# An antibody against a Flavobacteriaceae glyoxylase family protein

Our starting design is an antibody Fv that sits across the target's strands, mainly through its heavy chain.

The target, a Flavobacteriaceae glyoxylase family protein: MIKRDTVMRVGRPTDHLEEITKMYVEGLGFEVIGGFDGHSNFSGRMVGHPKHHYHLEFTTHTNEKAGRAPSLENLLIFYVSNETEYKNAISRISNSGFKKVKSFNPYWEGGAQTFEDLDGYRVVINNGESPF

The starting design: VH: QVQLQQSDAELVKPGASVKISCKASGYPYDIFQIHWVKQKPEQGLEWIGYIVNGIPLLKYNEKFKGKATLTADKSSSTAYMQLNSLTSEDSAVYFCKMGAVDYWGQGTTLTVSS VL: DIVMTQSQKFMSTSLGNRVSVTCKASQNVFNDLAWFQQKPGQSPKTLIYSASQRDSGVPDRFTGSGSGTDFTLTINNVQSEDLAEYFCQQYEEYPLTFGGGTKLEIK

Predicted complex (target, then binder):
């Protein structure tokens, strides 16, 4: 069973492993918590916070192209309700190579900003508390 | 079991340079983040900076820019810190650590003495 | 830089007692605070991360509390092996900064 404290990893493919890793470290304030090169034709970089309940893994394949995000709706959504934290998060992600974009889903236009990484995947920074 | 093995204690003269090593073993990944910390008995702990082993990503505490140079060798899973233009103020125990709050090395004592 | 202050540099207690070590940040660090134990002649060891989460293998008698700017490490039922120096560290922003330490002596 997936339990309340089970750690979640979010995997994302990329053709730009070092660049995407730097974007998320600088843009979201993550640490590089692990990585590998040349394992079964994959290389990977894990970013996140130590001992946290989630982290991201970016992977690249030696012989296969990852391509771009399959839609404008592949979102990571971060709820940053503290106003000072929100402004700092917006400033940080804006200065790390993410492009500010209009959300495809209008729901995220109010009280939130949407950013696109170099692979076309999107991050939403929401200035509210999680509804759950 | 993760271990960070640091190089042996150093006794050096003022004006010299020293290079302290930190070898990781037991970690399941070749790429990881190493922080460096200086400890003096009366001044406590100071963060020097970090380097990611295998990626050109690093950060220095402004106080240590020009004093410390962080490098790494991915193939040997070893991070290095070079300290330049040594003075008695650089006499301390230096630790490496993996991540901001994780594993600590055993420490390397540096004594700068005329 | 965020200044971390541990106002008591020395504390003395008896076995079985309860002690509290305090740490104050010069600005909001939320829950991005760790506590370390350093026994004489040893490297620091992580006790607490995220202000209140015990690291693996840390006895239940160690508890962390607080958020924002005011933090407390509480040691219940003090044991002889708790003779050490205790440091707080914030990791909200760079540079990472440490408290000055609190040395615990056991009578």
């Amino acid at each position: 069973m997936i339990k309340r404290d089970t750690v979640m990893r979010v995997g994302r493919p990329t053709d730009h492993l070092e660049e995407i890793t730097k974007m998320y470290v600088e843009g979201l304030g993550f640490e590089v918590i692990g990585g590998f090169d040349g394992h079964s034709n994959f290389s990977g970089r894990m970013v996140g916070h130590p001992k946290h309940h989630y982290h991201l893994e970016f992977t690249t394949h030696t012989n296969e192209k990852a391509g771009r995000a399959p839609s404008l709706e592949n979102l990571l959504i971060f709820y940053v309700s503290n106003e000072t934290e929100y402004k700092n998060a917006i400033s940080r992600i804006s200065n790390s190579g993410f492009k500010k974009v209009k959300s495809f889903n209008p729901y995220w236009e109010g009280g939130a900003q949407t950013f696109e990484d170099l692979d076309g995947y999107r991050v939403v920074i929401n200035n509210g508390e999680s509804p759950f | 079991q993760v271990q960070l093995q640091q190089s042996d204690a150093e006794l050096v003269k003022p004006g010299a340079s020293v290079k302290i090593s930190c070898k990781a073993s037991g970690y399941p990944y070749d790429i990881f983040q190493i922080h460096w910390v200086k400890q003096k008995p009366e001044q406590g702990l100071e963060w020097i900076g970090y380097i990611v082993n295998g990626i050109p990503l690093l950060k220095y505490n402004e106080k240590f820019k020009g004093k410390a140079t962080l490098t790494a060798d991915k193939s040997s899973s070893t991070a290095y810190m070079q300290l330049n233009s040594l003075t008695s103020e650089d006499s301390a125990v230096y630790f490496c650590k993996m991540g901001a709050v994780d594993y600590w090395g055993q420490g390397t004592t540096l004594t700068v003495s005329s | 830089d965020i200044v971390m202050t541990q106002s008591q540099k020395f504390m003395s207690t008896s076995l079985g007692n309860r002690v509290s070590v305090t740490c104050k940040a010069s600005q909001n660090v939320f829950n991005d605070l760790a506590w370390f134990q350093q026994k004489p002649g040893q490297s620091p060891k992580t006790l607490i991360y995220s202000a209140s989460q015990r690291d693996s293998g840390v006895p239940d008698r160690f508890t962390g509390s607080g958020s924002g700017t005011d933090f407390t490490l509480t040691i219940n039922n003090v044991q002889s092996e708790d003779l050490a120096e205790y440091f707080c560290q914030q990791y909200e922003e760079y540079p990472l900064t440490f408290g000055g330490g609190t040395k615990l002596e056991i009578k």

Every structure and outcome here comes from computation, with nothing measured. Numbering is sequential along each chain, and antibody residues are marked heavy or light.

Heavy CDR-H1 pairs backbone to backbone with target G35, while heavy Q33 and H35 hydrogen-bond to target E31. CDR-H2 rests against target V25, V32 and R45, and CDR-H3 meets target P50 and K51. Each candidate is compared with the parent sequence, our best so far.

## Heavy-chain loops on the target's strands

Following G to P at heavy position 99, predicted binding is enhanced, giving a new parent sequence. Glycine grazes target E31; proline also brushes P50. Heavy H35 and A100 lose hydrogen bonds to target E31, but heavy A100 now packs against target I33. Proline may help by stiffening the loop.

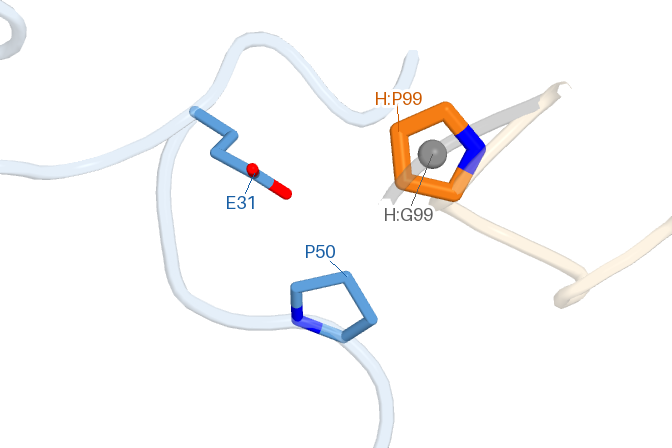
G to P at heavy position 99 beside target E31 and P50, with the old side chain gray, the new orange and target residues blue. Each close-up shows one of several predicted models, with close polar atoms joined by dashes; some don't hold up in repeat predictions, and the text doesn't count them.

Y to I at heavy position 29, with I to K at heavy 55, probably makes a far worse binder. No reliable pose emerges. The tyrosine had covered target G34, G35 and M46, and the isoleucine lay against R45. Lost aromatic packing or charge repulsion could be responsible.

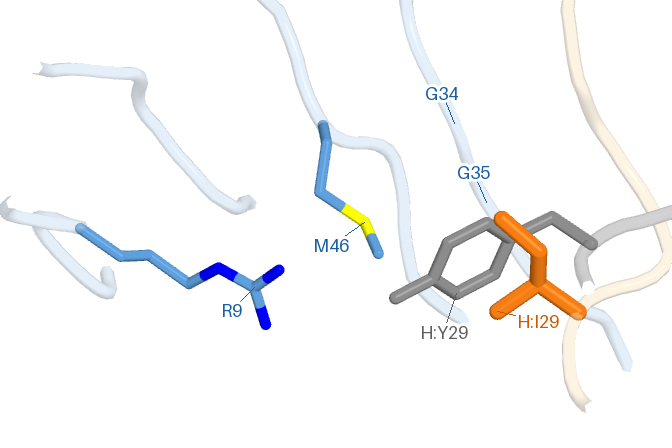
Y to I at heavy position 29, with target R9, G34, G35 and M46.

If we introduce G to N at heavy position 54, binding is expected to weaken sharply. Glycine has no steady contact, and asparagine only skims target D37. Heavy I31 and Q33 lose packing on target F36 and E31 respectively. Perhaps the loop needs glycine's backbone freedom.

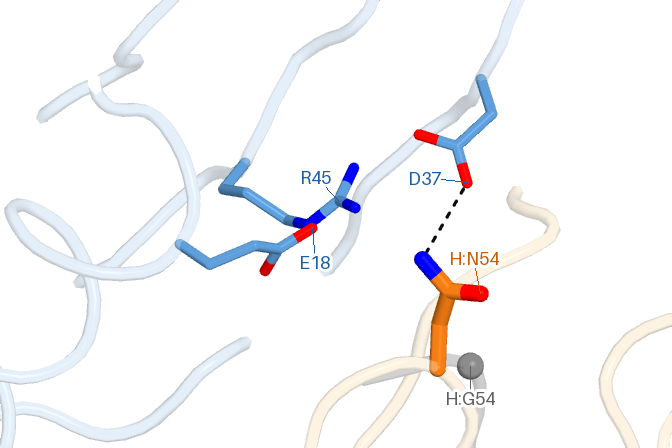
G to N at heavy position 54, with target E18, D37 and R45.

Following I to R at heavy position 55, P to N at heavy 56 and Y to W at light 49, predicted binding is greatly reduced. The complex cannot be placed confidently. Again a positive charge replaces the isoleucine beside target R45, but changing the proline, or the tyrosine against target K51, could also matter.

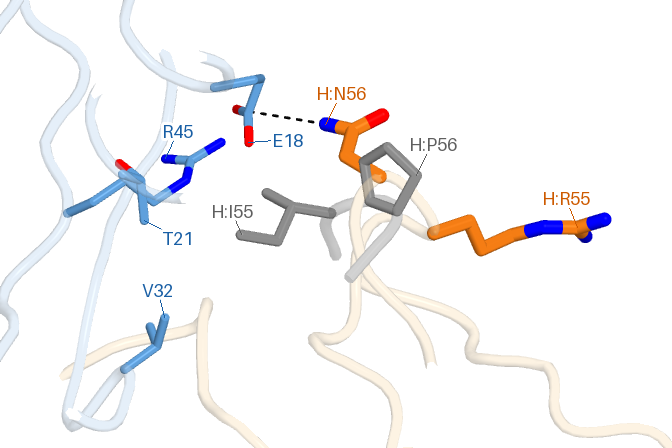
I to R at heavy position 55 and P to N at 56, with target E18, T21, V32 and R45.

## Around target K22, V25 and P50

D to S at heavy position 30, P to D at 56 and P to L at 99 probably make a better binder, and all carry forward. Serine keeps the backbone bond to target G35. Aspartate, where proline had no steady contact, forms a salt bridge and backbone hydrogen bond with target K22. Leucine packs against target E31, I33 and P50. Heavy Y29 gains a hydrogen bond to target R9, and heavy H35 regains its bond to target E31. We cannot apportion the credit.

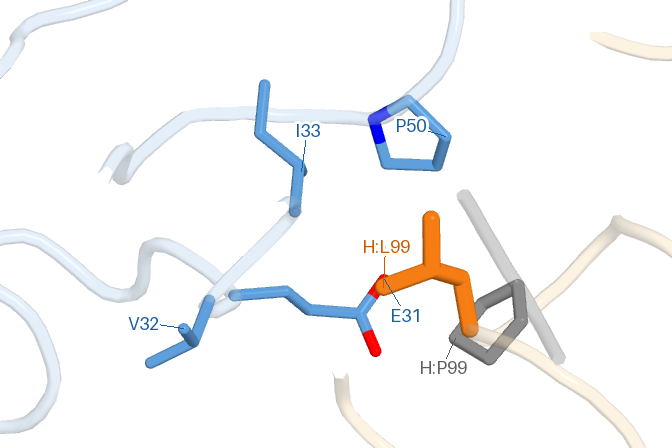
P to L at heavy position 99, with target E31, V32, I33 and P50.

If we introduce L to N at heavy position 57 and L to M at 99, modelled binding weakens sharply. Polar asparagine gives up leucine's hydrophobic contact with target V25, and methionine retains only P50. The antibody shifts, breaking hydrogen bonds from heavy Y27 and Y29 to target I33 and R9.

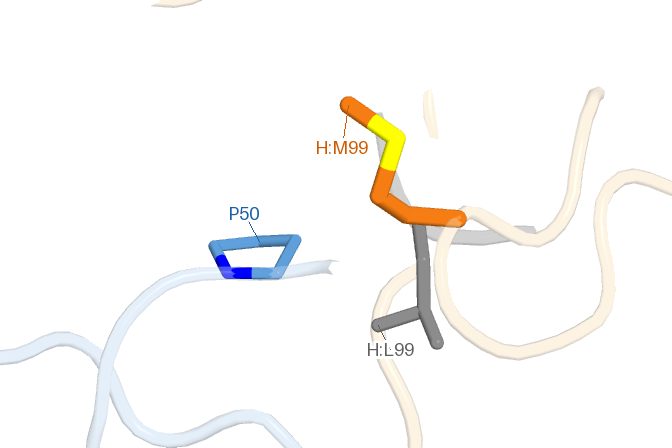
L to M at heavy position 99 near target P50, with the old binder overlaid on the new pose.

Following L to Y at heavy position 57 alone, predicted binding is reduced. Tyrosine keeps target V25 and adds V32, yet the antibody shifts and loses those same bonds. Leucine's size and shape seem to help hold the pose.

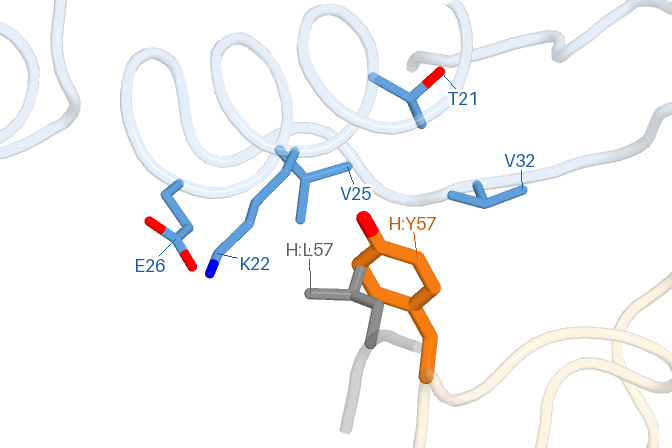
L to Y at heavy position 57, with target T21, K22, V25, E26 and V32.

## Along target residues 31 to 37

I to V at heavy position 31, with A to G at 100, probably makes a worse binder. Valine preserves the contacts with target G35 and R45. Glycine loses alanine's backbone bond to target E31, and heavy Q33 and L99 also lose contacts there. A looser CDR-H3 is one possible explanation.

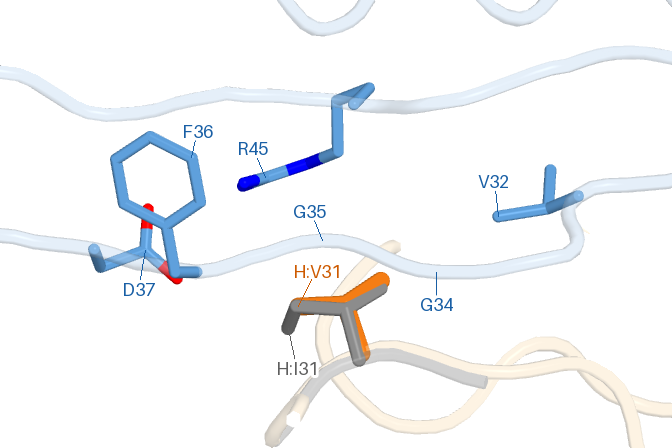
I to V at heavy position 31, with target V32, G34, G35, F36, D37 and R45.

If we introduce Y to W at heavy position 27 and N to S at light 28, predicted binding stays about the same, and we keep the parent sequence. Tryptophan lacks the hydroxyl to bond with target I33's backbone, and serine drops a faint contact with target N82. Neither interaction appears essential.

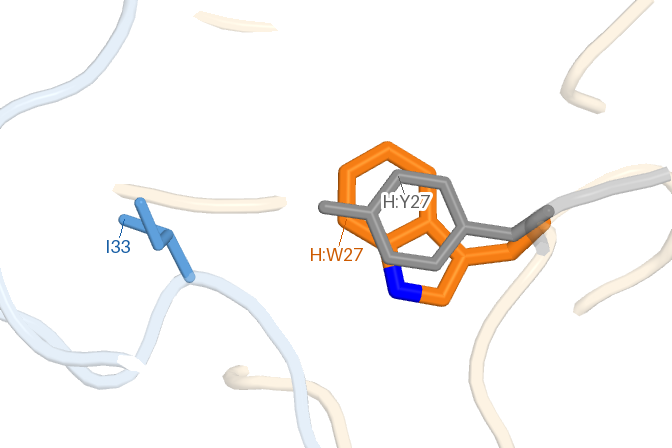
Y to W at heavy position 27, beside target I33.

Following I to A at heavy position 31 and Y to V at 50, predicted binding is greatly reduced. Alanine still contacts target G35 and R45, while valine loses tyrosine's slight touch on V25. Heavy Y29 loses its bond to target R9. These changes hardly explain so large a drop; smaller side chains may leave the loops poorly supported.

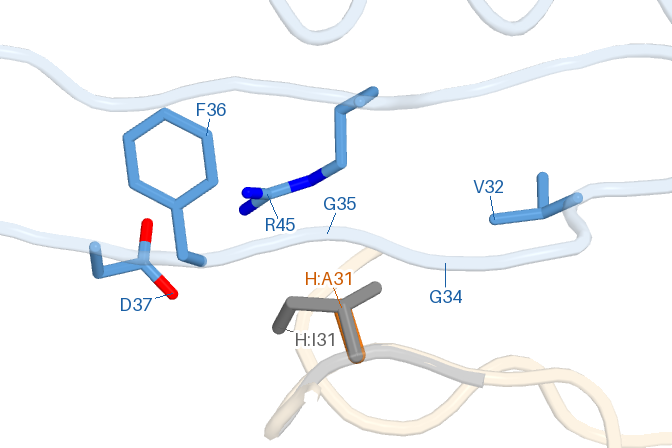
I to A at heavy position 31, with target V32, G34, G35, F36, D37 and R45.

S to E at heavy position 30, with L to F at 99, is probably neutral for binding, so neither stays. Glutamate keeps the bond to target G35, adding packing on F36 and a bond to D37's backbone. Phenylalanine covers the same patch as leucine. Extra contacts need not bring a gain.

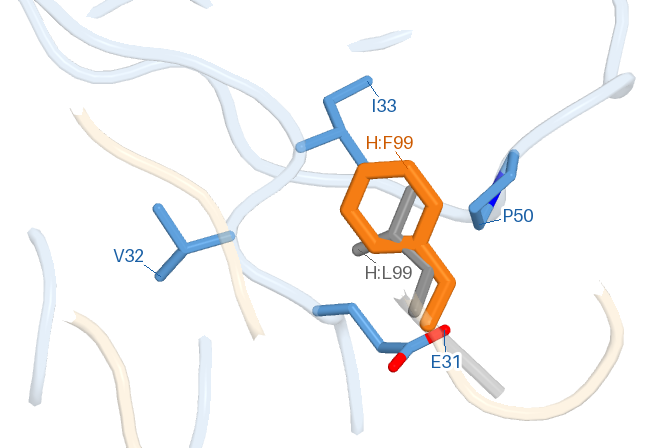
L to F at heavy position 99, with target E31, V32, I33 and P50.

## CDR-H3 and the neighbouring loops

If we introduce A to S at heavy position 100 and V to I at 101, binding is expected to improve, and both join the parent sequence. Serine keeps the backbone bond to target E31 and adds another through its hydroxyl. The larger isoleucine extends valine's packing from target P50 to K51. Either or both may help.

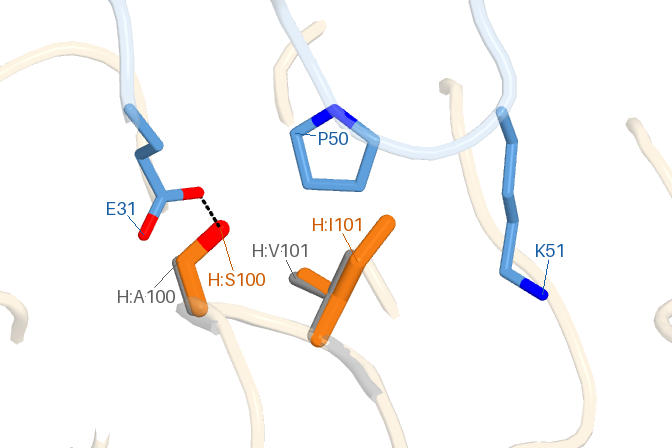
A to S at heavy position 100 and V to I at 101, with target E31, P50 and K51.

Following P to K at heavy position 28 and I to M at 55, predicted binding is enhanced, and we keep both. Neither proline nor lysine contacts the target steadily. Flexible, uncharged methionine retains isoleucine's packing on target E18 and R45 and reaches T21, while heavy I31 regains target F36. Methionine offers the more visible explanation, though lysine could contribute indirectly.

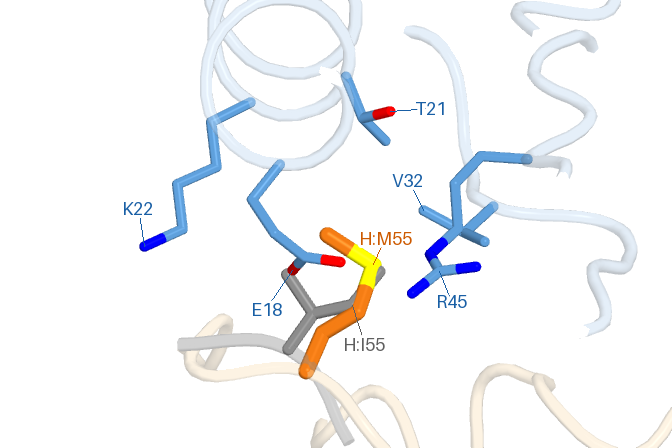
I to M at heavy position 55, with target E18, T21, K22, V32 and R45.

I to L at heavy position 31, with L to V at 99, probably makes a worse binder. The differently branched leucine loses target F36, and the shorter valine no longer reaches E31. Heavy I101 also slips off target K51. Looser packing is the likely cost.

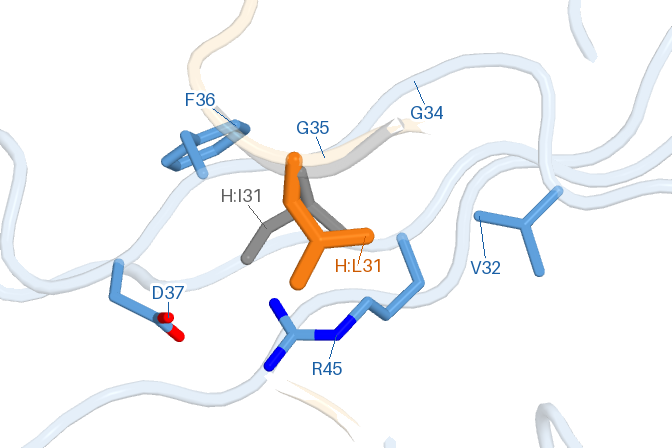
I to L at heavy position 31, with target V32, G34, G35, F36, D37 and R45.

If we introduce S to W at heavy position 100, modelled binding weakens. Tryptophan packs against target I33 and P50 but forfeits serine's bonds to E31. Heavy H35 loses its bond there too, although light Y94 gains one. Bulk seems to disrupt this polar cluster.

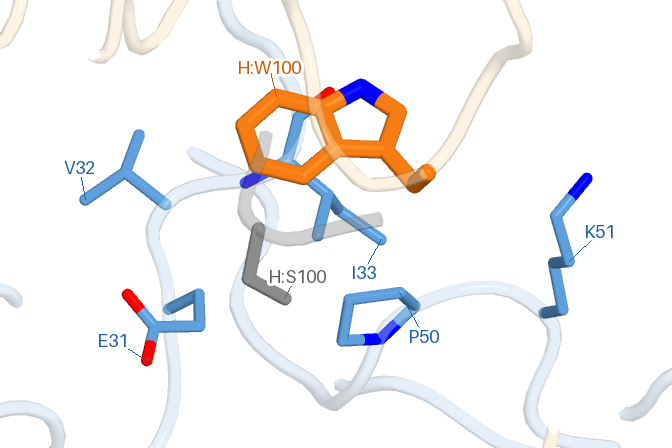
S to W at heavy position 100 near target E31, V32, I33, P50 and K51, with the old binder overlaid on the new pose.

## What the target asks of a binder

Our best design carries heavy K28, S30, M55, D56, L99, S100 and I101, with the light chain unchanged. It has a confidently modelled interface and is predicted to bind far better than the start.

Its sequence: VH: QVQLQQSDAELVKPGASVKISCKASGYKYSIFQIHWVKQKPEQGLEWIGYIVNGMDLLKYNEKFKGKATLTADKSSSTAYMQLNSLTSEDSAVYFCKMLSIDYWGQGTTLTVSS VL: DIVMTQSQKFMSTSLGNRVSVTCKASQNVFNDLAWFQQKPGQSPKTLIYSASQRDSGVPDRFTGSGSGTDFTLTINNVQSEDLAEYFCQQYEEYPLTFGGGTKLEIK

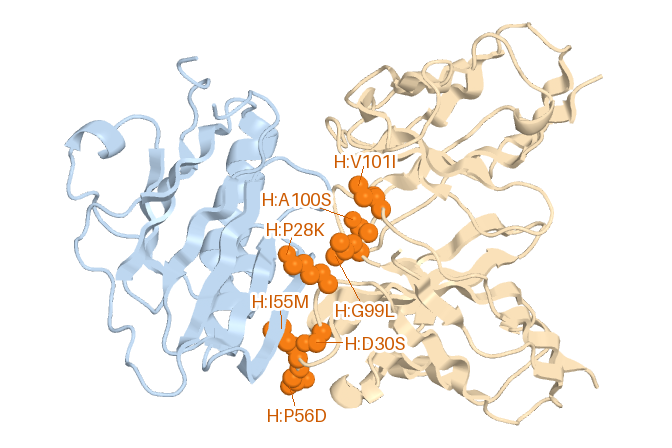
The final complex, with the target pale blue, the binder pale orange and side chains differing from the start as orange spheres.

The predictions favor backbone pairing with target G35, flanked by aromatic heavy Y29 and snugly packed heavy I31. Target E31 suits hydrogen-bond donors: heavy Q33, H35 and the small S100. Hydrophobic heavy L99 and I101 cover the patch around target P50, and acidic heavy D102 and light D55 balance target K51. In CDR-H2, the favored pattern is glycine at 54, uncharged methionine at 55, aspartate at 56 near target K22, and leucine at 57 against target V25.

They argue against asparagine at heavy 54, tyrosine at heavy 57 and tryptophan at heavy 100. Less certainly, because other replacements came along, they discourage positive charge at heavy 55 and shrinking or reshaping heavy I31.